Researcher: The site on this heavy-metal-associated domain-containing protein from Bacteriovoracaceae mixes exposed hydrophobic groups with lysines and an aspartate. How can an antibody cover the greasy parts while accommodating the charges?

The target is: MNKMVLVLSLIFSQSIFAAGKIDITVKGMVCSFCSQGITKKFKEEGVKDVKVDLTNHLVSLELADNQKLDNARIETILKDSGYGVEKIEIK

The starting Fv is: VH: EVQLVESGGGLVQPGGSLRLSCAASGFTVRGGGMHWVRQAPGKGLEWVASIYLFWDLTSYADSVKGRFTISADTSKNTAYLQMNSLRAEDTAVYYCARSFLGALEYWGQGTLVTVSS VL: DIQMTQSPSSLSASVGDRVTITCRASQSILLALAWYQQKPGKAPKLLIYSASSLQSGVPSRFSGSRSGTDFTLTISSLQPEDFATYYCQQSWSERGTFGQGTKVEIK

In silico complex, binder last:
Amino acid sequence: MNKMVLVLSLIFSQSIFAAGKIDITVKGMVCSFCSQGITKKFKEEGVKDVKVDLTNHLVSLELADNQKLDNARIETILKDSGYGVEKIEIK
Amino acid sequence: EVQLVESGGGLVQPGGSLRLSCAASGFTVRGGGMHWVRQAPGKGLEWVASIYLFWDLTSYADSVKGRFTISADTSKNTAYLQMNSLRAEDTAVYYCARSFLGALEYWGQGTLVTVSS
Amino acid sequence: DIQMTQSPSSLSASVGDRVTITCRASQSILLALAWYQQKPGKAPKLLIYSASSLQSGVPSRFSGSRSGTDFTLTISSLQPEDFATYYCQQSWSERGTFGQGTKVEIK
Repeated sequence: MNKMVLVLSLIFSQSIFAAGKIDITVKGMVCSFCSQGITKKFKEEGVKDVKVDLTNHLVSLELADNQKLDNARIETILKDSGYGVEKIEIK
Repeated sequence: EVQLVESGGGLVQPGGSLRLSCAASGFTVRGGGMHWVRQAPGKGLEWVASIYLFWDLTSYADSVKGRFTISADTSKNTAYLQMNSLRAEDTAVYYCARSFLGALEYWGQGTLVTVSS
Repeated sequence: DIQMTQSPSSLSASVGDRVTITCRASQSILLALAWYQQKPGKAPKLLIYSASSLQSGVPSRFSGSRSGTDFTLTISSLQPEDFATYYCQQSWSERGTFGQGTKVEIK
């Protein structure tokens, strides 16, 4: 009983952490309103969550289950927002 | 090479209207921000209006809100400033500018608007 | 609106002098501050963005720094072509207000 519950908990925990995460280091992102614009555009792509760190110039995306969002699309969104991409890290 | 060319300035009576144009080349107005900044004779720079087409965001200085409208046309790669109900204090050189990395890196040479009876 | 208080309004200096211009924001704007140079009859020119980043093609004698809401433009050794008016602008809010300007004149 307890061993099977532990195995189910581990499987469920792994399934919860299977959602893709992407960290993007953004050139020149220093404004209060740019976090709103960037968040809006990534939400329109269907991502589950967007966090913007203006101090470290970091955009963190949590992808929805089975969502794909390639580097070229990320770069286009940030270029159209008036910024550059220094680094894209898939976690 | 990036270039911004303003046009549409001139002499107009109080209460009149003008439409300024800012023709852009070397970049697309769809991305980033386009801005109007004015400078009255002998005075400093005053931000007037901004448009971020990609974000569907416009903003206006309180001194012009309700009277001025910023817009852009991606097919002509041109930003506009429609100025209505003009007042003597709107007399200035109007600069068009393009923002990059949160700062106005490209500027036009300006177009003079004179509001006088 | 975020008020940008620039000082001094004018200064006189000689070629070779170290010149310091200050801009204070009425609230926190992090690093969202740019500096511009304007010569008579010309459009402004970007010098510094993000408080301390030097724009391409701008001489290294120009530098920017920040302490809290106080921002400083420094010209380490003033040159003849640096006699101009200097403006700061915050880009923290969508309503990007300017300082009043500082005119740098020959002594």

Modeller: Every structure and effect here is a prediction, with no binding measurements behind it. HC and LC mark the antibody's heavy and light chains, residues without a prefix are the target's, and numbering is sequential along each chain. Each candidate modifies the template, the best design so far.

Researcher: What does HC F100->W do?

Modeller: Predicted binding is improved. In CDR-H3, phenylalanine only grazes G82, whereas tryptophan rests against K79, G82 and Y83. The larger ring probably reaches surface that lay uncovered. This becomes the template.

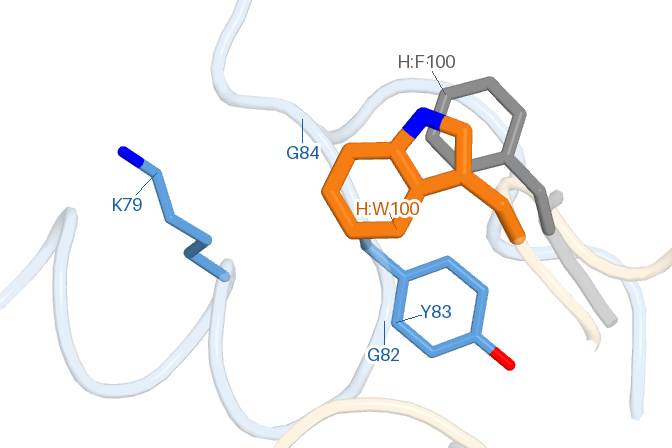
HC F100->W beside K79, G82 and Y83, with the old side chain gray, the new one orange and target residues blue. The close-ups each come from a single predicted structure, whose polar contacts are dashed; the text follows the consensus of the predictions, so the two can differ.

Researcher: And HC F54->Y with LC S91->Y?

Modeller: Predicted affinity increases. HC 54, in CDR-H2, keeps its backbone hydrogen bond to K41 and its packing against K41, I77, D80 and S81. In CDR-L3, tyrosine lies against V30 and C31, which serine only brushed. HC W55 and LC W92 also gain hydrogen bonds to the target backbone. Better filling at LC 91 is a plausible cause, though neither substitution is isolated. Both carry forward.

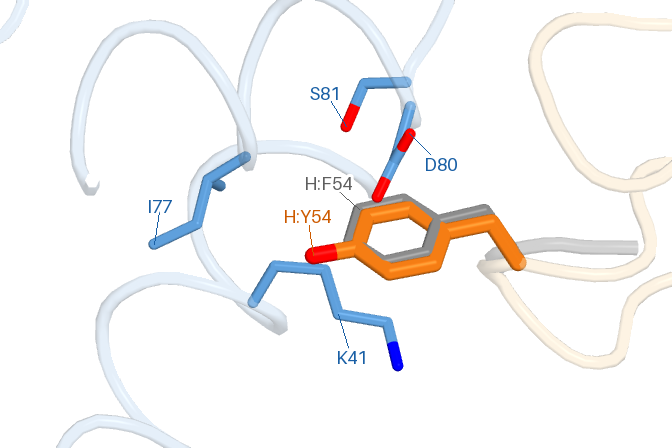
HC F54->Y with K41, I77, D80 and S81.

Researcher: How about HC Y52->M, HC Y54->L and HC L101->V?

Modeller: This candidate is predicted to bind far more weakly. In the template, HC Y52 touches F33, HC Y54 sits between K41 and D80, and HC L101 contacts K27 and Y83 while bonding to G82 through its backbone. The candidate has no reliable placement, so its contacts cannot tell us which change matters. The template stays.

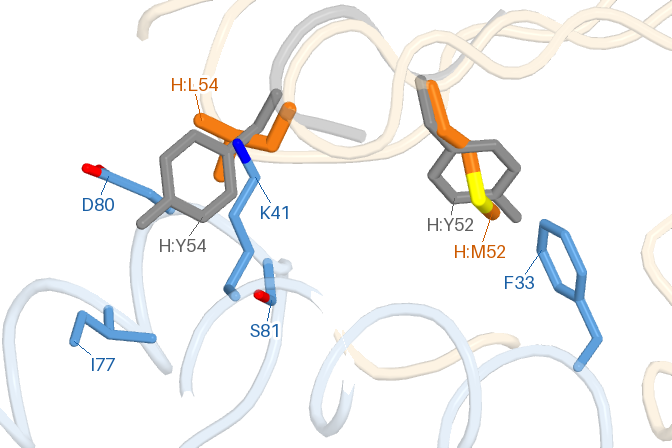
HC Y54->L and HC Y52->M, overlaid on the earlier design's pose, near F33, K41 and D80.

Researcher: What about HC Y54->I, HC D56->E and LC S93->Q?

Modeller: Predicted binding is greatly reduced. Isoleucine retains K41 and D80 but loses I77, S81 and the backbone bond, and neighbouring HC W55 loses its bonds to G37 and K40. Glutamate forms a salt bridge with K40, which aspartate hardly reached, while LC 93 remains peripheral. I suspect a branched chain cannot stand in for the flat ring. None is kept.

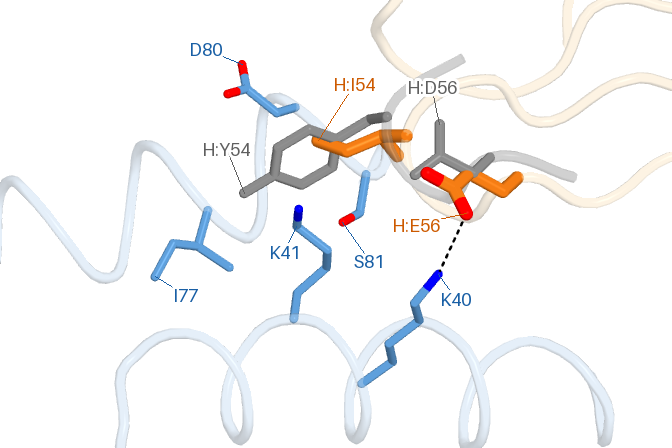
HC Y54->I and HC D56->E with K40, K41, I77, D80 and S81.

Researcher: Suppose we combine HC W55->L, LC Y49->R and LC Y91->K.

Modeller: Predicted affinity decreases sharply, so the template stands. HC W55 spans F33, C34, G37, K41, S81 and Y83, with hydrogen bonds to G37, K40 and S81. Leucine keeps only packing on G37 and S81. Lysine at LC 91 scarcely meets V30 and C31, and framework position LC 49 loses its faint touch on K27. Losing two packed rings probably leaves much surface uncovered.

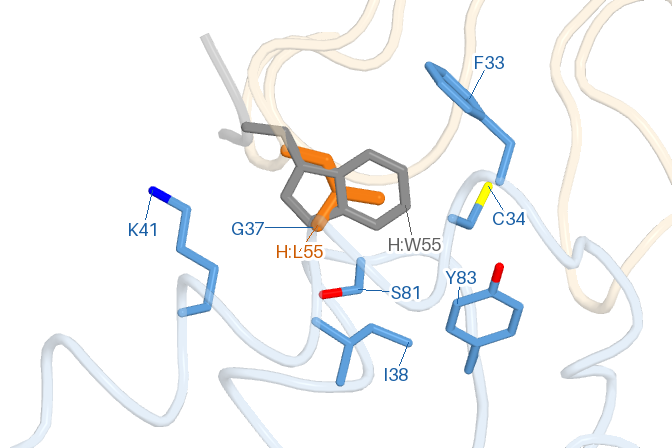
HC W55->L with F33, C34, G37, K41, S81 and Y83.

Researcher: What happens with HC Y54->K alone?

Modeller: It is predicted to impair binding severely and is dropped. No dependable pose emerges, but this single substitution shows that the position matters. Lysine might pair with D80, yet it gives up the ring's packing and brings positive charge near K41, either of which could be costly.

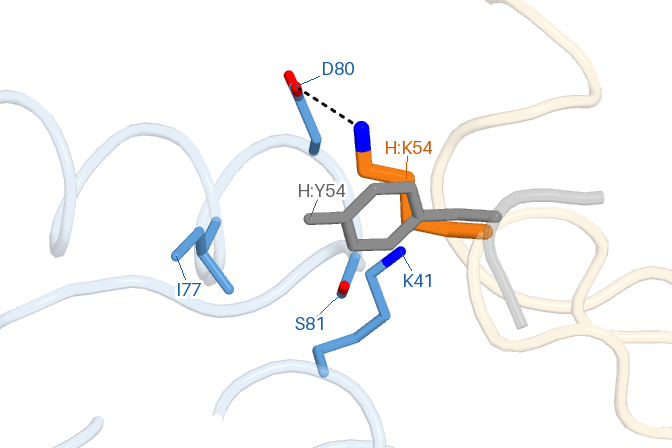
HC Y54->K with K41, I77, D80 and S81.

Researcher: And HC D56->E, HC T58->I and LC L30->F?

Modeller: This combination is predicted to bind more tightly. Glutamate's extra methylene again allows a salt bridge with K40. In CDR-L1, leucine only skims V30 and L54, while phenylalanine settles against both, plus T55 and H57. HC 58 has no lasting contact before or after. The bridge and the ring are both plausible contributors, and all three substitutions enter the template.

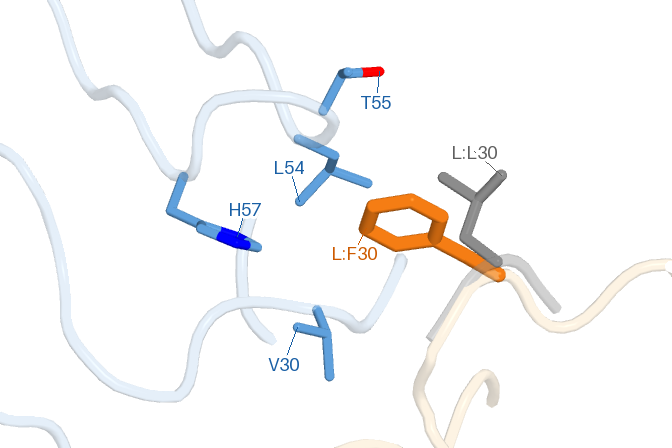
LC L30->F with V30, L54, T55 and H57.

Researcher: How does HC W55->M with LC F30->S fare?

Modeller: Predicted binding is reduced, and neither is kept. Methionine, like leucine earlier, holds only G37 and S81, without tryptophan's hydrogen bonds. Serine leaves just a trace of contact with V30, and HC E56 now lies near the like-charged E44. Both replacements seem too small for their patches.

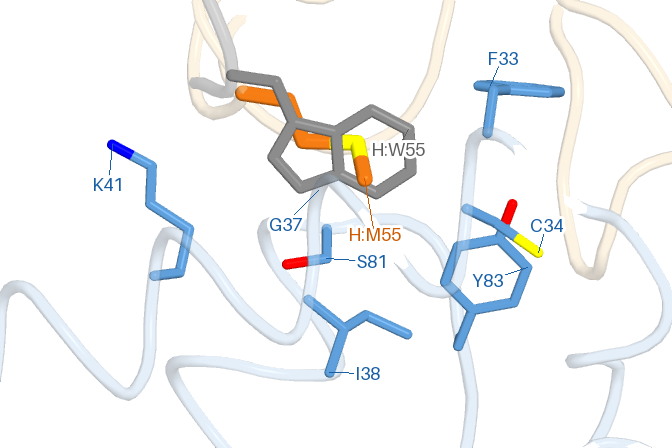
HC W55->M with F33, C34, G37, K41, S81 and Y83.

Researcher: What of HC Y54->H by itself?

Modeller: Predicted affinity decreases. Histidine packs only against S81, losing K41, I77, D80 and the backbone bond. Aromaticity alone appears insufficient, perhaps because this ring is smaller and more polar. Tyrosine stays.

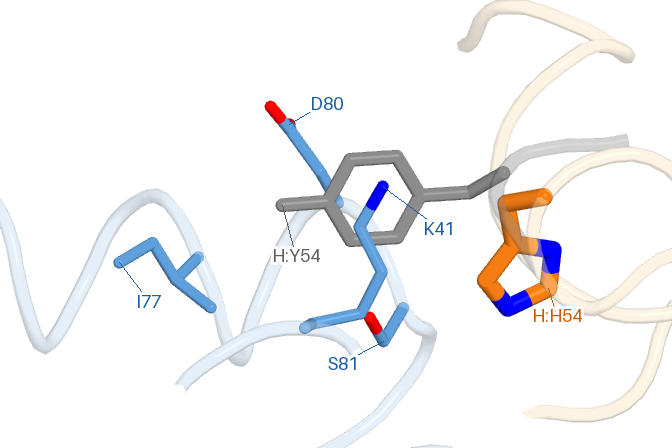
HC Y54->H with K41, I77, D80 and S81.

Researcher: Take HC L57->I, HC L101->G and LC Y49->K.

Modeller: Together they are predicted to impair binding, so the template remains. Isoleucine loses leucine's contact with F33, and lysine finds no stable partner. Glycine gives up the packing on K27 and Y83 and the backbone bond to G82, while HC W100 loses K79 and Y83. HC L101 may therefore help brace CDR-H3, though its effect is not isolated.

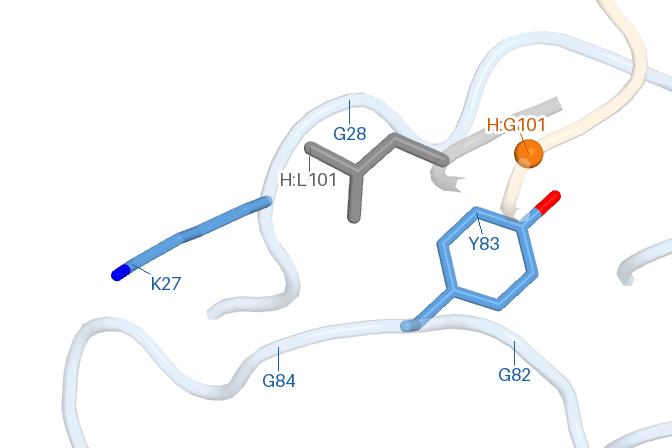
HC L101->G with K27, G28, G82 and Y83.

Researcher: What follows from HC G32->S, HC Y54->F and LC W92->F?

Modeller: Predicted binding is reduced by a wide margin, and all are discarded. In CDR-H1, serine loses glycine's backbone hydrogen bond with D80. Phenylalanine at LC 92 keeps C31 and S32 but no longer covers V30 and L54. HC F54 preserves tyrosine's contacts, making the other two changes the likelier causes.

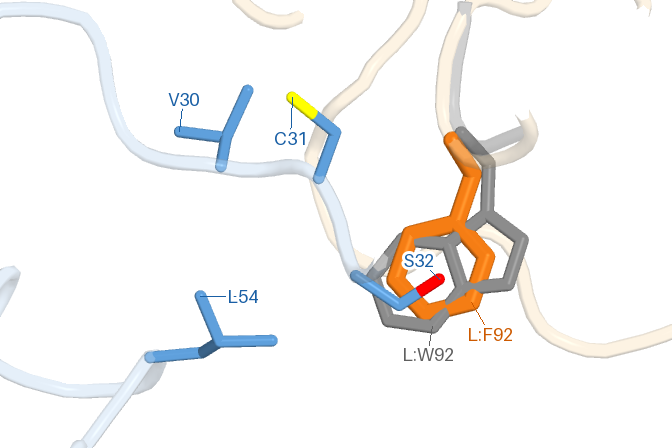
LC W92->F with V30, C31, S32 and L54.

Researcher: And HC Y54->H, HC E56->Y and LC F30->N?

Modeller: The candidate is predicted to bind much more weakly and is set aside. Histidine holds only D80, tyrosine swaps the K40 salt bridge for packing, and asparagine trades a broad contact for a hydrogen bond to the V30 backbone. HC W55 also loses its bonds to K40 and S81. The drop exceeds that for histidine alone, suggesting that one or both companions add harm.

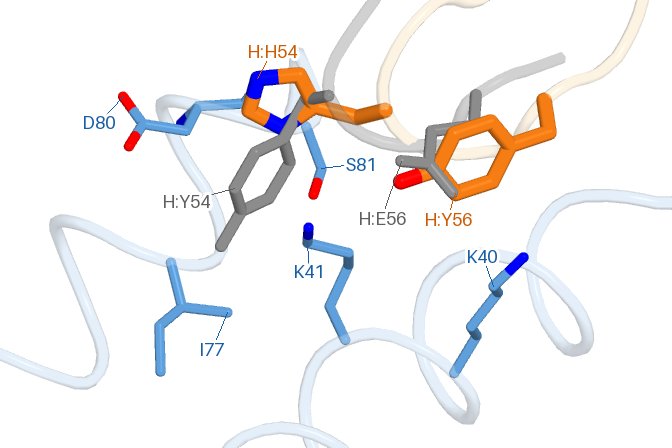
HC Y54->H and HC E56->Y with K40, K41, I77, D80 and S81.

Researcher: How about HC Y52->F with LC S50->G?

Modeller: Predicted binding is essentially unchanged. Either ring meets F33, so the hydroxyl looks dispensable. Glycine in CDR-L2 loses serine's contact with V30 at no evident cost. The template is retained.

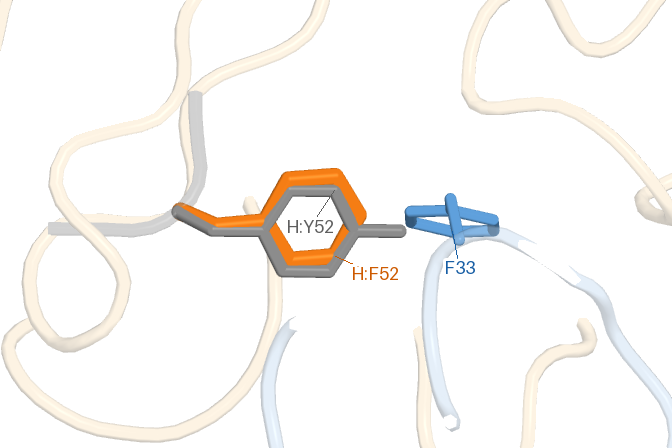
HC Y52->F with F33.

Researcher: And HC Y52->F with LC L31->V?

Modeller: Predicted affinity stays about level, so neither is adopted. F33 remains covered, and valine reaches V30 as leucine does, although LC S50 loses that contact. A shorter hydrophobic chain seems sufficient at LC 31.

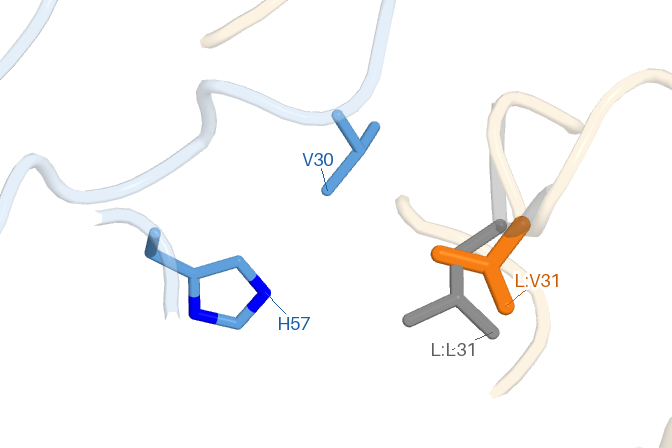
LC L31->V with V30 and H57.

Researcher: What does HC W100->Y do?

Modeller: Predicted binding is effectively unchanged. Tyrosine keeps G82 and Y83 but loses K79, while HC L101 picks up G28. Reaching Y83, which the original phenylalanine misses, may matter more than reaching K79. Tryptophan stays.

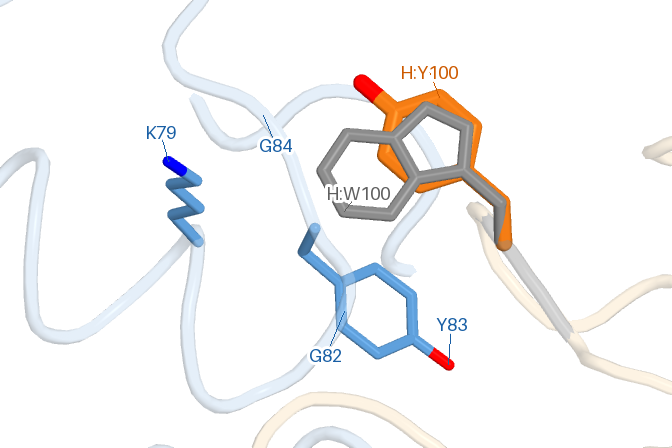
HC W100->Y with K79, G82 and Y83.

Researcher: And LC Y49->F?

Modeller: Predicted affinity is much the same, and so the template stays. Tyrosine only grazes K27 and phenylalanine has no persistent contact, so this hydroxyl probably contributes little.

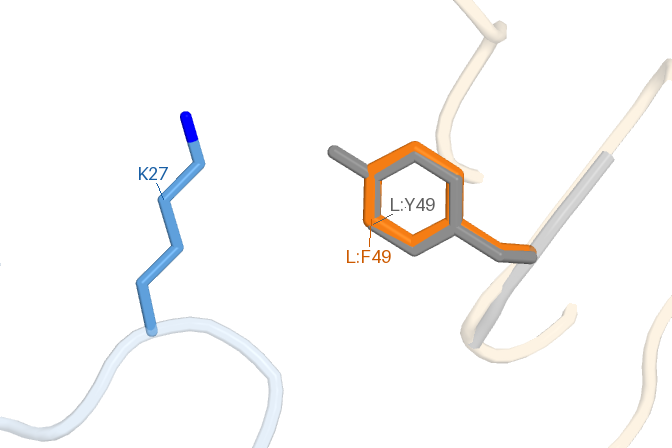
LC Y49->F with K27.

Researcher: Which design is best overall?

Modeller: The one carrying HC F54->Y, HC D56->E, HC T58->I, HC F100->W, LC L30->F and LC S91->Y. It is predicted to bind far more tightly than the start, with a confidently modelled interface.

Its sequence is: VH: EVQLVESGGGLVQPGGSLRLSCAASGFTVRGGGMHWVRQAPGKGLEWVASIYLYWELISYADSVKGRFTISADTSKNTAYLQMNSLRAEDTAVYYCARSWLGALEYWGQGTLVTVSS VL: DIQMTQSPSSLSASVGDRVTITCRASQSIFLALAWYQQKPGKAPKLLIYSASSLQSGVPSRFSGSRSGTDFTLTISSLQPEDFATYYCQQYWSERGTFGQGTKVEIK

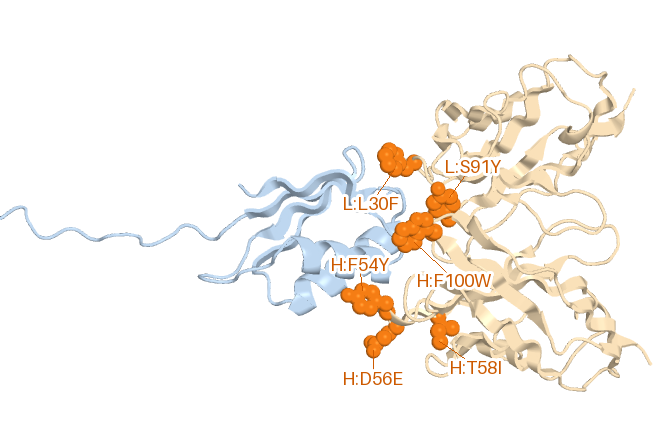
The whole final complex, with the target pale blue, the binder pale orange and side chains that differ from the start as orange spheres.

Researcher: What does this target want from a binder?

Modeller: The predictions favor broad aromatic surfaces with charged partners alongside. The clearest need is tyrosine, or probably phenylalanine, at HC 54, against K41, I77, D80 and S81. Tryptophan or tyrosine suits HC 100, over G82 and Y83. Evidence from combined substitutions supports tryptophan at HC 55, and LC F30, LC Y91 and LC W92 around V30, C31 and L54. It also favors HC E56 facing K40, HC G32 by D80, HC L101 against Y83, and a ring at HC 52 with HC L57 on F33. HC R30 also forms a modelled salt bridge with D80, though no candidate varies it.

Modest changes look tolerable at LC 31, LC 49 and LC 50. The predictions argue against lysine or histidine at HC 54 and, less directly, against replacing the well-packed rings with smaller or aliphatic side chains.